# Shaping a nanobody against UPF0237 protein HMPREF0373_02512

Target, UPF0237 protein HMPREF0373_02512 from Bacillota: MRENTMEKTTDKTIITVVGKDTVGIIAKVCTYLASNSINVLDISQTIVQDFFNMMMIVDMSSSAKPFADCVKELEQLGEEIGVKIRCQREEIFDMMHRI

Starting nanobody, numbered sequentially along the chain: QVQLVESGGGSVQAGGSLRLSCVASGDTRFVFIMGWFRQAPGKEREGVAALFTVTGRTYYADSVKGRFTVSLDNAKNTVYLQMNSLKPEDTALYYCAALAISMEEEHPGELYLYWGQGTQVTVSA

Predicted structure:
Amino acid sequence: MRENTMEKTTDKTIITVVGKDTVGIIAKVCTYLASNSINVLDISQTIVQDFFNMMMIVDMSSSAKPFADCVKELEQLGEEIGVKIRCQREEIFDMMHRI
Amino acid sequence: QVQLVESGGGSVQAGGSLRLSCVASGDTRFVFIMGWFRQAPGKEREGVAALFTVTGRTYYADSVKGRFTVSLDNAKNTVYLQMNSLKPEDTALYYCAALAISMEEEHPGELYLYWGQGTQVTVSA
Repeated sequence: MRENTMEKTTDKTIITVVGKDTVGIIAKVCTYLASNSINVLDISQTIVQDFFNMMMIVDMSSSAKPFADCVKELEQLGEEIGVKIRCQREEIFDMMHRI
Repeated sequence: QVQLVESGGGSVQAGGSLRLSCVASGDTRFVFIMGWFRQAPGKEREGVAALFTVTGRTYYADSVKGRFTVSLDNAKNTVYLQMNSLKPEDTALYYCAALAISMEEEHPGELYLYWGQGTQVTVSA
């Protein structure tokens, strides 16, 4: 019921960050998200064979920008930092959103 | 590649319990989410429960909250779904799923979703 009356945009997006482990990766990504009113719901991060790997679940419902603009800006941020940042809506996430 | 094998399905009467298991094998280091989905005849596949493998955070569909519990045994690479107080509407083919981050040189950071073959759960009145 509540979902049907308030469905506007995708609430949740998966952000992945992969690359060489360097100082400040998490801080820079989170600063971008905070500046755009994107709430972080979960962060999972590991280092595997000297590569930084992070998955974030974020809530885009109050985002200052459309999803497509955030995707482009985050990918550009990744290039500036030296990591690959991807924003994705996957079938498992879409199904979890309806939970 | 990650392979998922479900087990534990079967038939029970309403009010009964079942525990599903899903064993993950292959390169499981980059699996960040494991979960359970189900599909009843004539319906779309829907999420049931999910678990973040690093933090242990869990999510449940409203229809199963309080009745189903998802858990992970990292030592065995096995995710479980404990299903209590089963209802006829829980009848479905249950699939294990795993979401992994690609470390492949061609597609770094892409998400791969792996599915099991499914295990049938039938709940009779």

Every structure and binding outcome here is predicted by computer, not measured.

## Step 1: histidine in place of Phe32, valine in place of Tyr59

Problem: How does the starting design respond to these CDR1 and CDR2 mutations?

Solution: Predicted affinity is far higher, and this variant becomes the parent. Phe32 only packed against the target's Ser44, Asn53 and Met55. His32 adds hydrogen bonds to Ser44 and Asn53, so a polar ring plausibly suits this partly polar patch. Val59 reaches the target's Ile99, whereas tyrosine only grazed Met96, and either mutation could contribute.

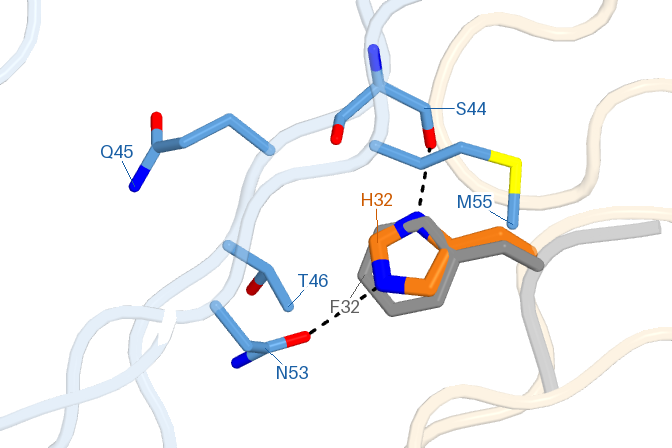
Histidine in place of Phe32 near the target's Ser44, Asn53 and Met55, with the old side chain gray, the new orange and target residues blue. These views use one predicted model apiece and draw its polar contacts as dashes; the text goes by what most predictions agree on, which may be fewer bonds.

## Step 2: threonine in place of His32, methionine in place of Leu113

Problem: Can a smaller polar residue serve in CDR1, alongside a flexible one in CDR3?

Solution: The pair is predicted to weaken binding sharply, so the parent stays. Thr32 touches the target's Met55 but makes neither hydrogen bond, perhaps for lack of reach. Met113 moves from the target's Ile92 to Met96 and Ile99, and the whole pose shifts.

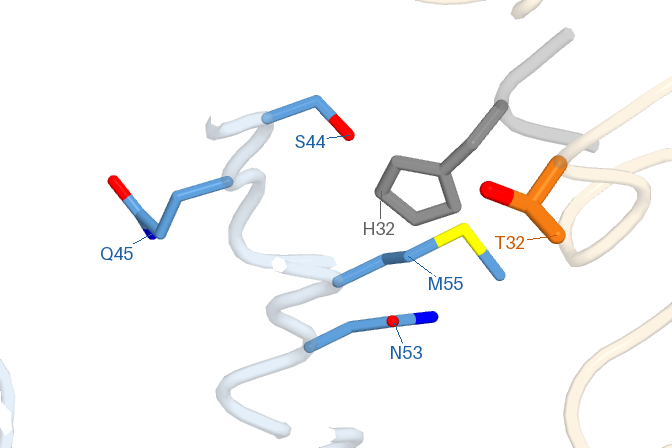
Threonine in place of His32, by the target's Ser44, Asn53 and Met55.

## Step 3: glycine in place of Arg57, leucine in place of Met103

Problem: What follows from deleting a CDR2 side chain and shortening one in CDR3?

Solution: Predicted binding is reduced, and neither mutation is kept. Glycine forfeits the salt bridge to the target's Asp42, a likely cost. Leu103 still meets the target's Val18 and Phe51 but leaves Asn53.

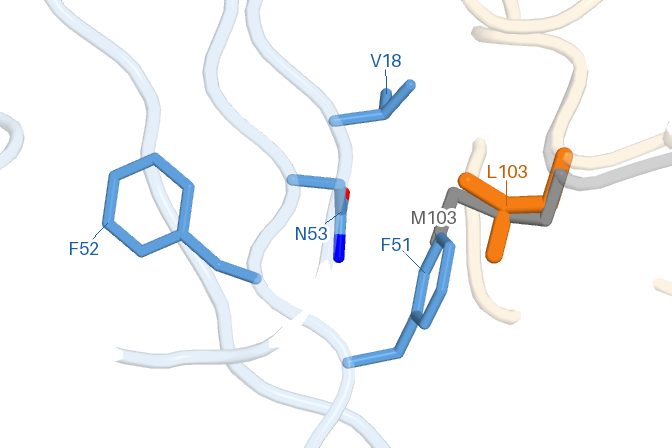
Leucine in place of Met103, near the target's Val18, Phe51 and Asn53.

## Step 4: tryptophan in place of Pro108, threonine in place of Leu111

Problem: What if CDR3 gains bulk at one site and polarity at another?

Solution: This is predicted to destabilize the complex and is dropped. Trp108 adds contact with the target's Val18 and Phe51. Thr111 hydrogen-bonds to the target's Gln88 but gives up leucine's packing on Ile14 and Thr16, which may matter more.

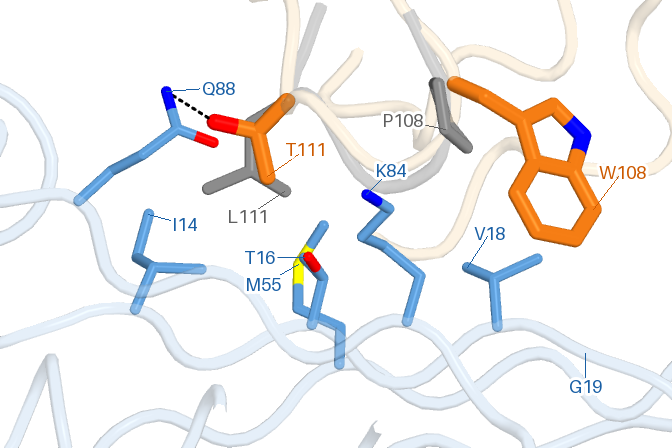
Tryptophan in place of Pro108 and threonine in place of Leu111, near the target's Ile14, Val18 and Gln88.

## Step 5: glutamine in place of Val54, tryptophan in place of Pro108

Problem: How does that tryptophan fare with a CDR2 partner?

Solution: Predicted affinity is again lower, and the parent stands. Gln54 reaches the target's Thr46, and Trp108 spreads over Val18, Gly19, Phe51 and Lys84. The binder's Ile101 trades the target's Met54 for Asn53. These contacts offer no clear explanation.

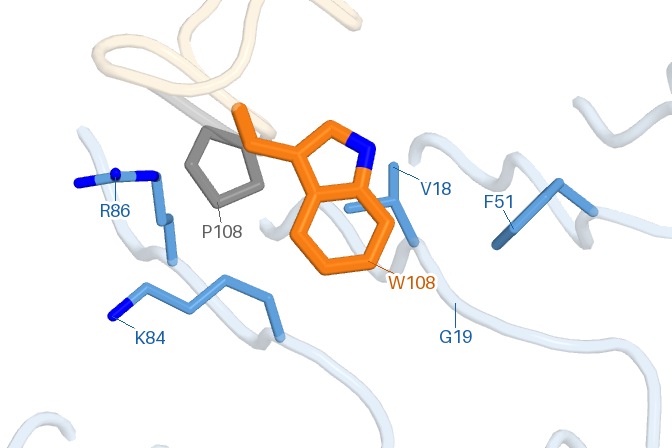
Tryptophan in place of Pro108, beside the target's Val18, Phe51 and Lys84.

## Step 6: tyrosine in place of Ile33, aspartate in place of Ala50

Problem: What do a ring in CDR1 and a charge in CDR2 bring?

Solution: Predicted binding is essentially unchanged, and the parent is retained. Tyr33 keeps the target's Met96 but loses Met55, while Asp50 also settles against Met96. The binder's Phe52 and Leu111 pick up the target's Met55, possibly offsetting losses.

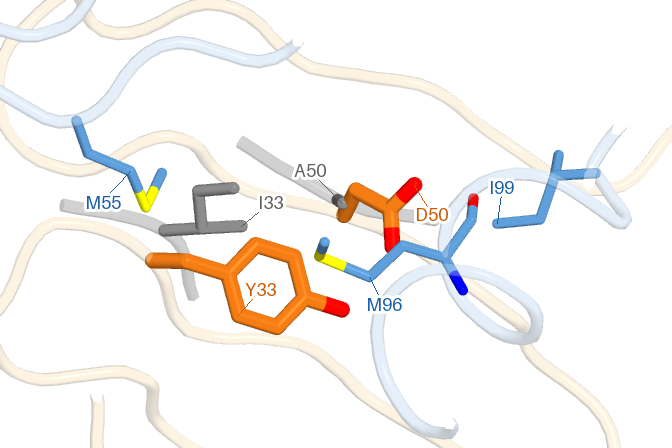
Tyrosine in place of Ile33 and aspartate in place of Ala50, near the target's Met55 and Met96.

## Step 7: threonine in place of Phe30, leucine in place of Ile33, threonine in place of Gly109, aspartate in place of Leu113

Problem: How do paired mutations in CDR1 and CDR3 combine?

Solution: Predicted affinity falls steeply, and all four are discarded. No reliable pose emerges. In the parent, Phe30 covers the target's Val48 and Asn53, Ile33 its Met55 and Met96, and Leu113 its Ile92, while Gly109's backbone bonds to Thr16. Disturbing so much nonpolar packing may be responsible.

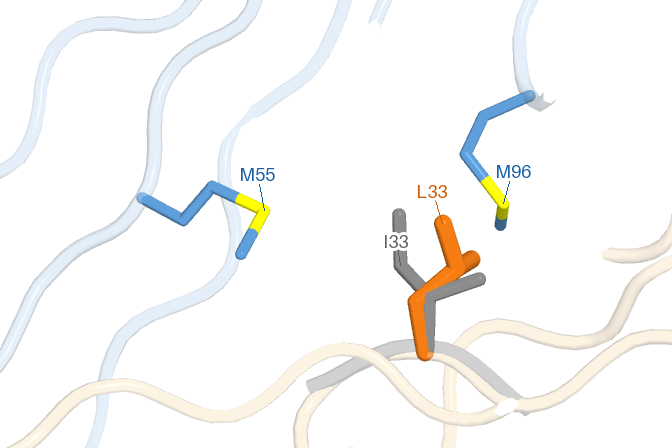
Leucine in place of Ile33, laid onto the parent's pose by the target's Met55 and Met96.

## Step 8: valine in place of Met103, leucine in place of Pro108

Problem: What happens when two CDR3 residues become branched hydrophobes?

Solution: The pair is predicted to strengthen binding and gives the new parent. Val103 retreats from the target's Val18 and Asn53, keeping Phe51. Leu108 now covers Val18 and Phe51 while preserving proline's contact with Lys84 and backbone bond to Arg86. The two may share this nonpolar patch more comfortably.

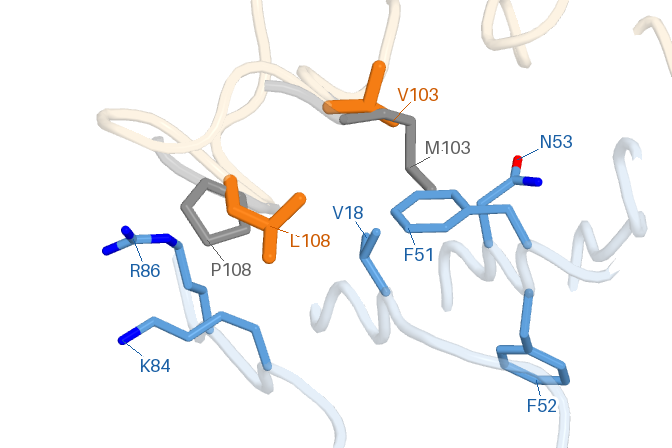
Valine in place of Met103 and leucine in place of Pro108, around the target's Val18 and Phe51.

## Step 9: tyrosine in place of Arg57, glutamine in place of Ile101

Problem: Does the complex accept a ring in CDR2 and an amide in CDR3?

Solution: Predicted binding is greatly reduced, so the parent stays. The variant's placement is uncertain. Tyrosine cannot reproduce the salt bridge to the target's Asp42, and glutamine brings polarity where isoleucine packed on Thr16, Met54 and Met55. Either could hurt.

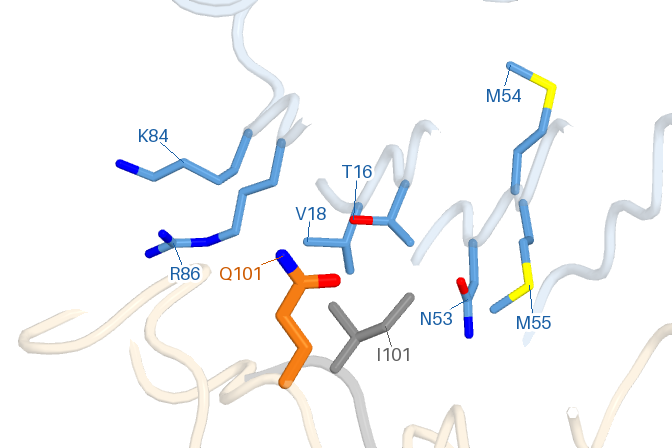
Glutamine in place of Ile101, near the target's Thr16, Met54 and Met55.

## Step 10: tyrosine in place of Phe30, arginine in place of Ala50, proline in place of Val103, glutamate in place of Gly109

Problem: Where do these mutations across all three loops lead?

Solution: They are predicted to destabilize the complex severely and are set aside. Arg50 and Glu109 form salt bridges to the target's Glu90 and Arg86, respectively. But the pose shifts, and positions 30 and 103 both lose the target's Phe51. New charge pairs apparently cannot compensate.

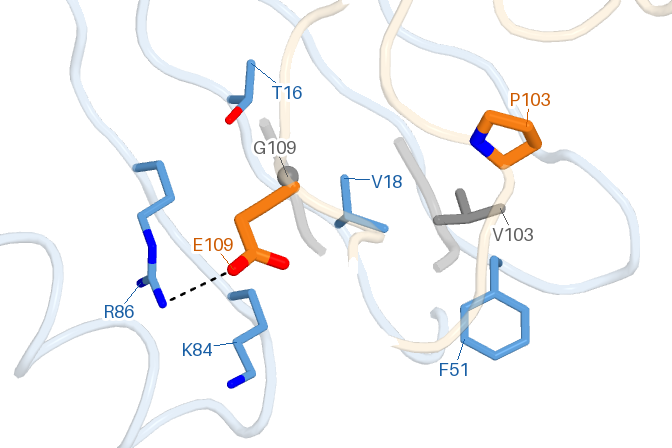
Proline in place of Val103 and glutamate in place of Gly109, near the target's Phe51 and Arg86.

## Step 11: arginine in place of Phe30, phenylalanine in place of Leu99

Problem: What if CDR1 loses a ring and CDR3 gains one?

Solution: Predicted affinity is much lower, and the parent holds. Arg30 keeps the target's Val48 and Asn53 but loses Phe51, while Phe99 exchanges Ile92 for Met96. The binder's Leu108 and Leu111 also lose contacts, suggesting that CDR3 sits less well.

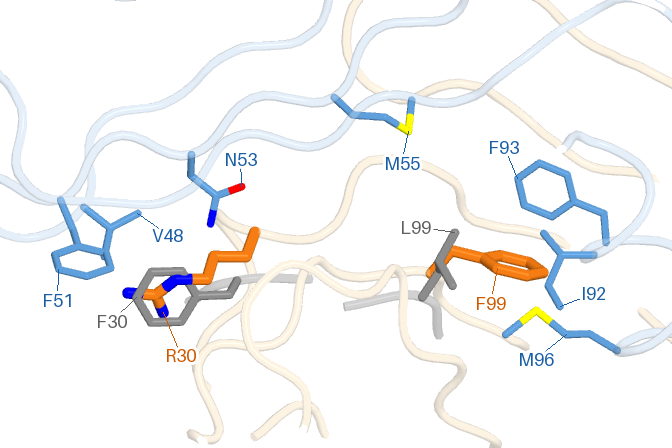
Arginine in place of Phe30 and phenylalanine in place of Leu99, near the target's Val48, Phe51 and Met96.

## Step 12: alanine in place of Phe52, glutamate in place of Leu111

Problem: How does the parent respond to replacing hydrophobes in CDR2 and CDR3?

Solution: This is predicted to weaken binding drastically and is rejected. No dependable complex is modelled. Alanine lacks the ring that lay on the target's Asp42 and Ile57, and glutamate puts charge where leucine met Ile14, Thr16, Gln88 and Ile92. Both are plausible penalties.

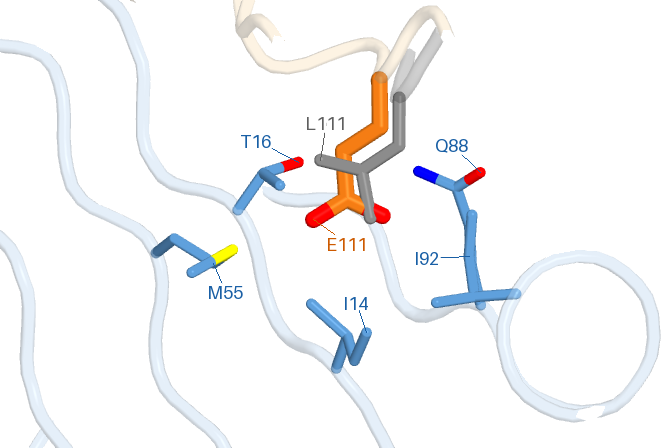
Glutamate in place of Leu111, laid onto the parent's pose near the target's Ile14, Thr16 and Gln88.

## Step 13: valine in place of Ile101, arginine in place of Gly109

Problem: Can CDR3 shrink at one position and grow at another?

Solution: Predicted binding drops heavily, leaving the parent in place. The pose is unresolved. Valine may underfill isoleucine's site on the target's Thr16, Met54 and Met55. Arginine may crowd the backbone bond to Thr16 or repel the target's nearby Arg86.

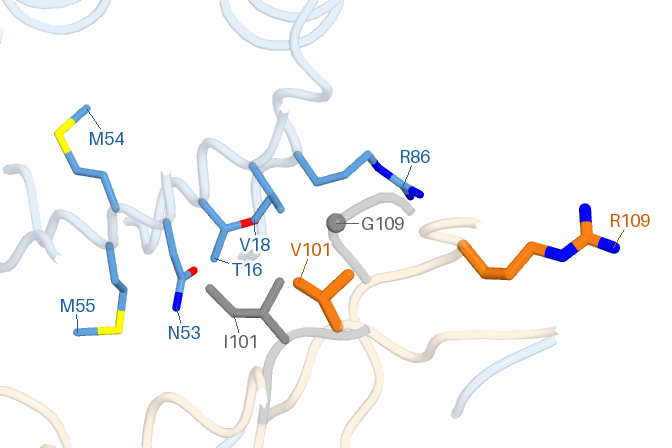
Valine in place of Ile101 and arginine in place of Gly109, near the target's Thr16, Met55 and Arg86.

## Step 14: tyrosine in place of Gly35, threonine in place of Val54, tyrosine in place of Val59, serine in place of Leu113

Problem: What do four hydroxyl-bearing residues do across the three loops?

Solution: Together they are predicted to stabilize the complex, and all are carried forward. Tyr35 packs on the target's Ile92, Met96 and His97, where glycine had no lasting contact. Thr54 hydrogen-bonds to Ser44, which valine only brushed. The restored Tyr59 leaves the target's Ile99 to bond with Asp42 and touch His97, and Ser113 trades Met95 for Ile92. Added packing and hydrogen bonds may both help.

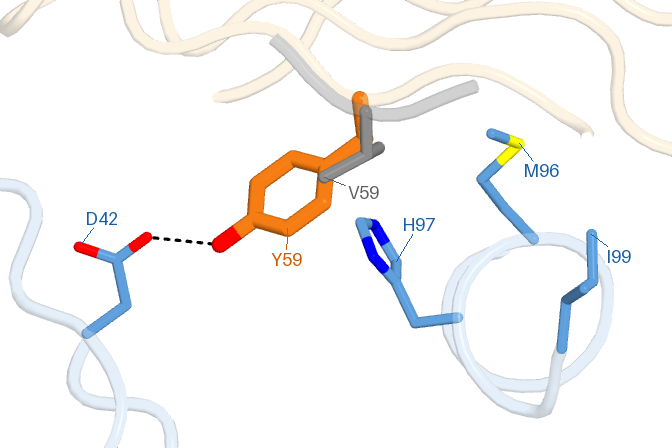
Tyrosine in place of Val59, near the target's Asp42, His97 and Ile99.

## Step 15: glutamate in place of Ile101, valine in place of Leu111

Problem: How does CDR3 take a new charge and a shorter hydrophobe?

Solution: Predicted affinity is far lower, so neither is adopted. Glu101 gains a hydrogen bond to the target's Asn53 but leaves Met55. Val111 keeps Ile14 and reaches Met55, yet stops packing on Thr16, Gln88 and Glu90. The lost packing probably outweighs the new bond.

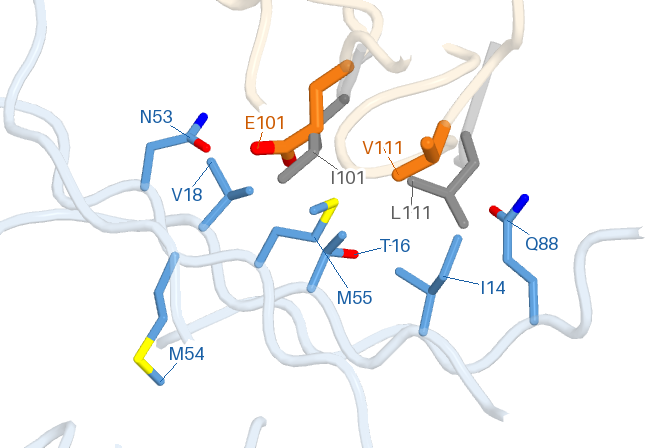
Glutamate in place of Ile101 and valine in place of Leu111, near the target's Thr16, Asn53 and Met55.

## Step 16: threonine in place of Ile33, aspartate in place of Glu110

Problem: What comes of trimming one side chain each in CDR1 and CDR3?

Solution: Predicted binding is strongly reduced, and the parent remains. Thr33 loses the target's Phe93 and scarcely reaches Met55. Asp110 keeps the salt bridge to the target's Arg86 without the accompanying packing. The pose shifts and the framework's Phe37 leaves the target's Ile92 and Met95, so the damage seems to spread.

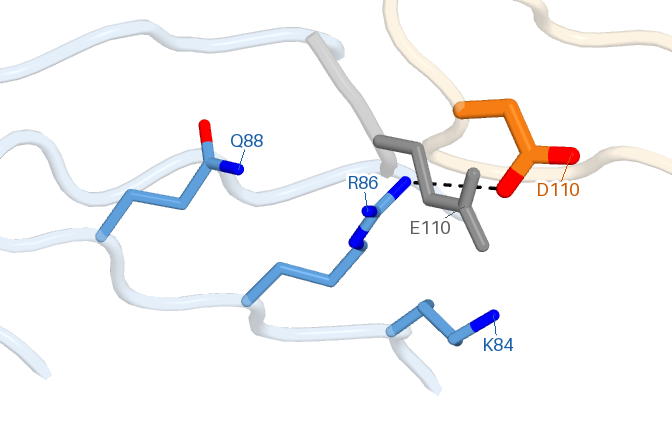
Aspartate in place of Glu110, near the target's Lys84, Arg86 and Gln88.

## Step 17: serine in place of Ala50, glycine in place of Ser113

Problem: Do swaps among small residues in CDR2 and CDR3 matter?

Solution: Predicted affinity stays about level, and the parent is kept. Ser50 rests on the target's Met96 as alanine did. Gly113 only skims Ile92, but the binder's Ala97 picks up that contact, perhaps compensating.

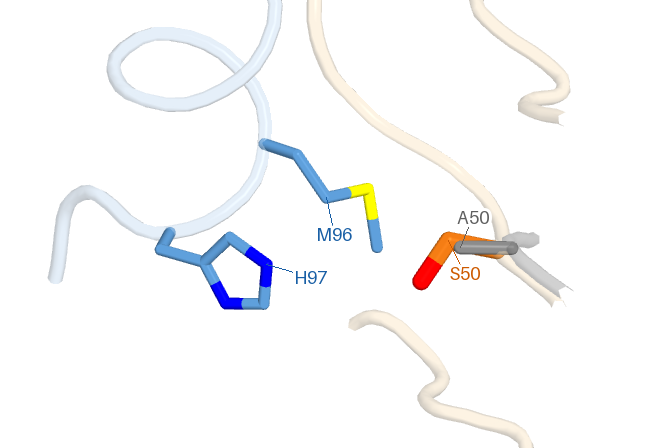
Serine in place of Ala50, beside the target's Met96 and His97.

## Step 18: methionine in place of His32, isoleucine in place of Ala97, threonine in place of Ile101, glutamine in place of Glu110

Problem: What results from one CDR1 mutation and three in CDR3?

Solution: The set is predicted to weaken binding greatly and is not kept. Met32 loses the hydrogen bonds to the target's Ser44 and Asn53, and Gln110 loses the salt bridge to Arg86. Thr101 abandons Thr16 and Met55 to bond with Asn53. Ile97's firmer contact with the target's Ile92 seems too little in return.

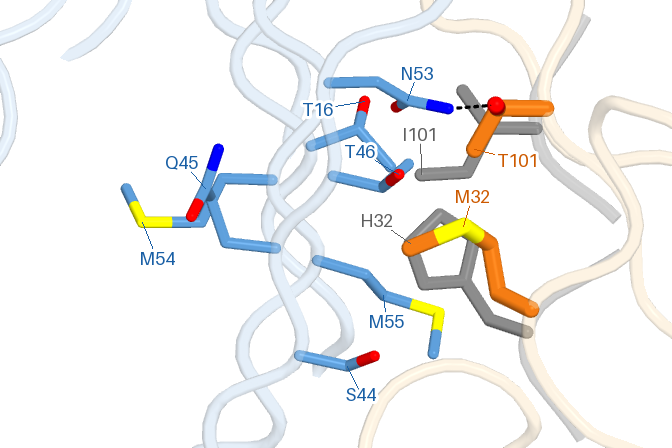
Methionine in place of His32 and threonine in place of Ile101, near the target's Ser44, Asn53 and Met55.

## Step 19: leucine in place of Ile33, phenylalanine in place of Tyr35, alanine in place of Thr54, phenylalanine in place of Tyr59

Problem: How do CDR1 and CDR2 respond to an isomer swap and three fewer hydroxyls?

Solution: Predicted affinity is much lower, and the parent stays. Ala54 and Phe59 lose their hydrogen bonds to the target's Ser44 and Asp42, respectively. The pose shifts, with Leu33 exchanging the target's Phe93 for Ile92 and Phe35 exchanging His97 for Phe93. The hydroxyls may have helped position the binder.

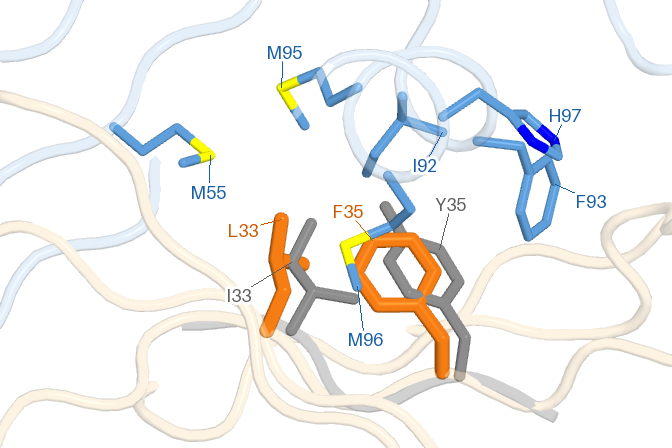
Leucine in place of Ile33 and phenylalanine in place of Tyr35, near the target's Met55, Ile92 and Phe93.

## What this target wants

The best design comes from step 14, with a confidently modelled interface and far higher predicted affinity than the start. It carries His32, Tyr35, Thr54, Val103, Leu108 and Ser113.

Final sequence: QVQLVESGGGSVQAGGSLRLSCVASGDTRFVHIMYWFRQAPGKEREGVAALFTTTGRTYYADSVKGRFTVSLDNAKNTVYLQMNSLKPEDTALYYCAALAISVEEEHLGELYSYWGQGTQVTVSA

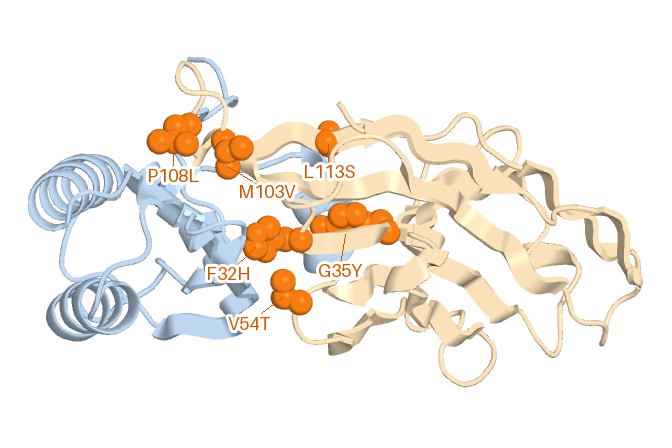
The final complex, with the target pale blue, the binder pale orange and side chains that differ from the start as orange spheres.

Because mutations always came in groups, individual preferences are inferences. On the target's strands, the predictions favor nonpolar side chains from the binder: Phe30 on Val48, Ile33 and Ile101 on Met55, Phe52 on Ile57, Val103 on Phe51, Leu108 on Val18, and Leu111 on Ile14 and Thr16. The target's helical stretch from Ile92 to His97 appears to suit the rings of the binder's Tyr35 and Phe37.

They also favor well-placed polar partners: the binder's His32 for Ser44 and Asn53, Thr54 for Ser44, Arg57 and Tyr59 for Asp42, and Glu110 for Arg86. Glycine at 109 accompanies backbone bonding between CDR3 and the target's strands, while positions 50 and 113 tolerate several small residues.

The predictions disfavor variants that shorten Ile101 or Leu111 or make them polar, replace Phe30 or Gly109, put tryptophan at 108, or strip away those polar partners. An extra hydrogen bond or salt bridge is not expected to help much when established packing is lost along the way.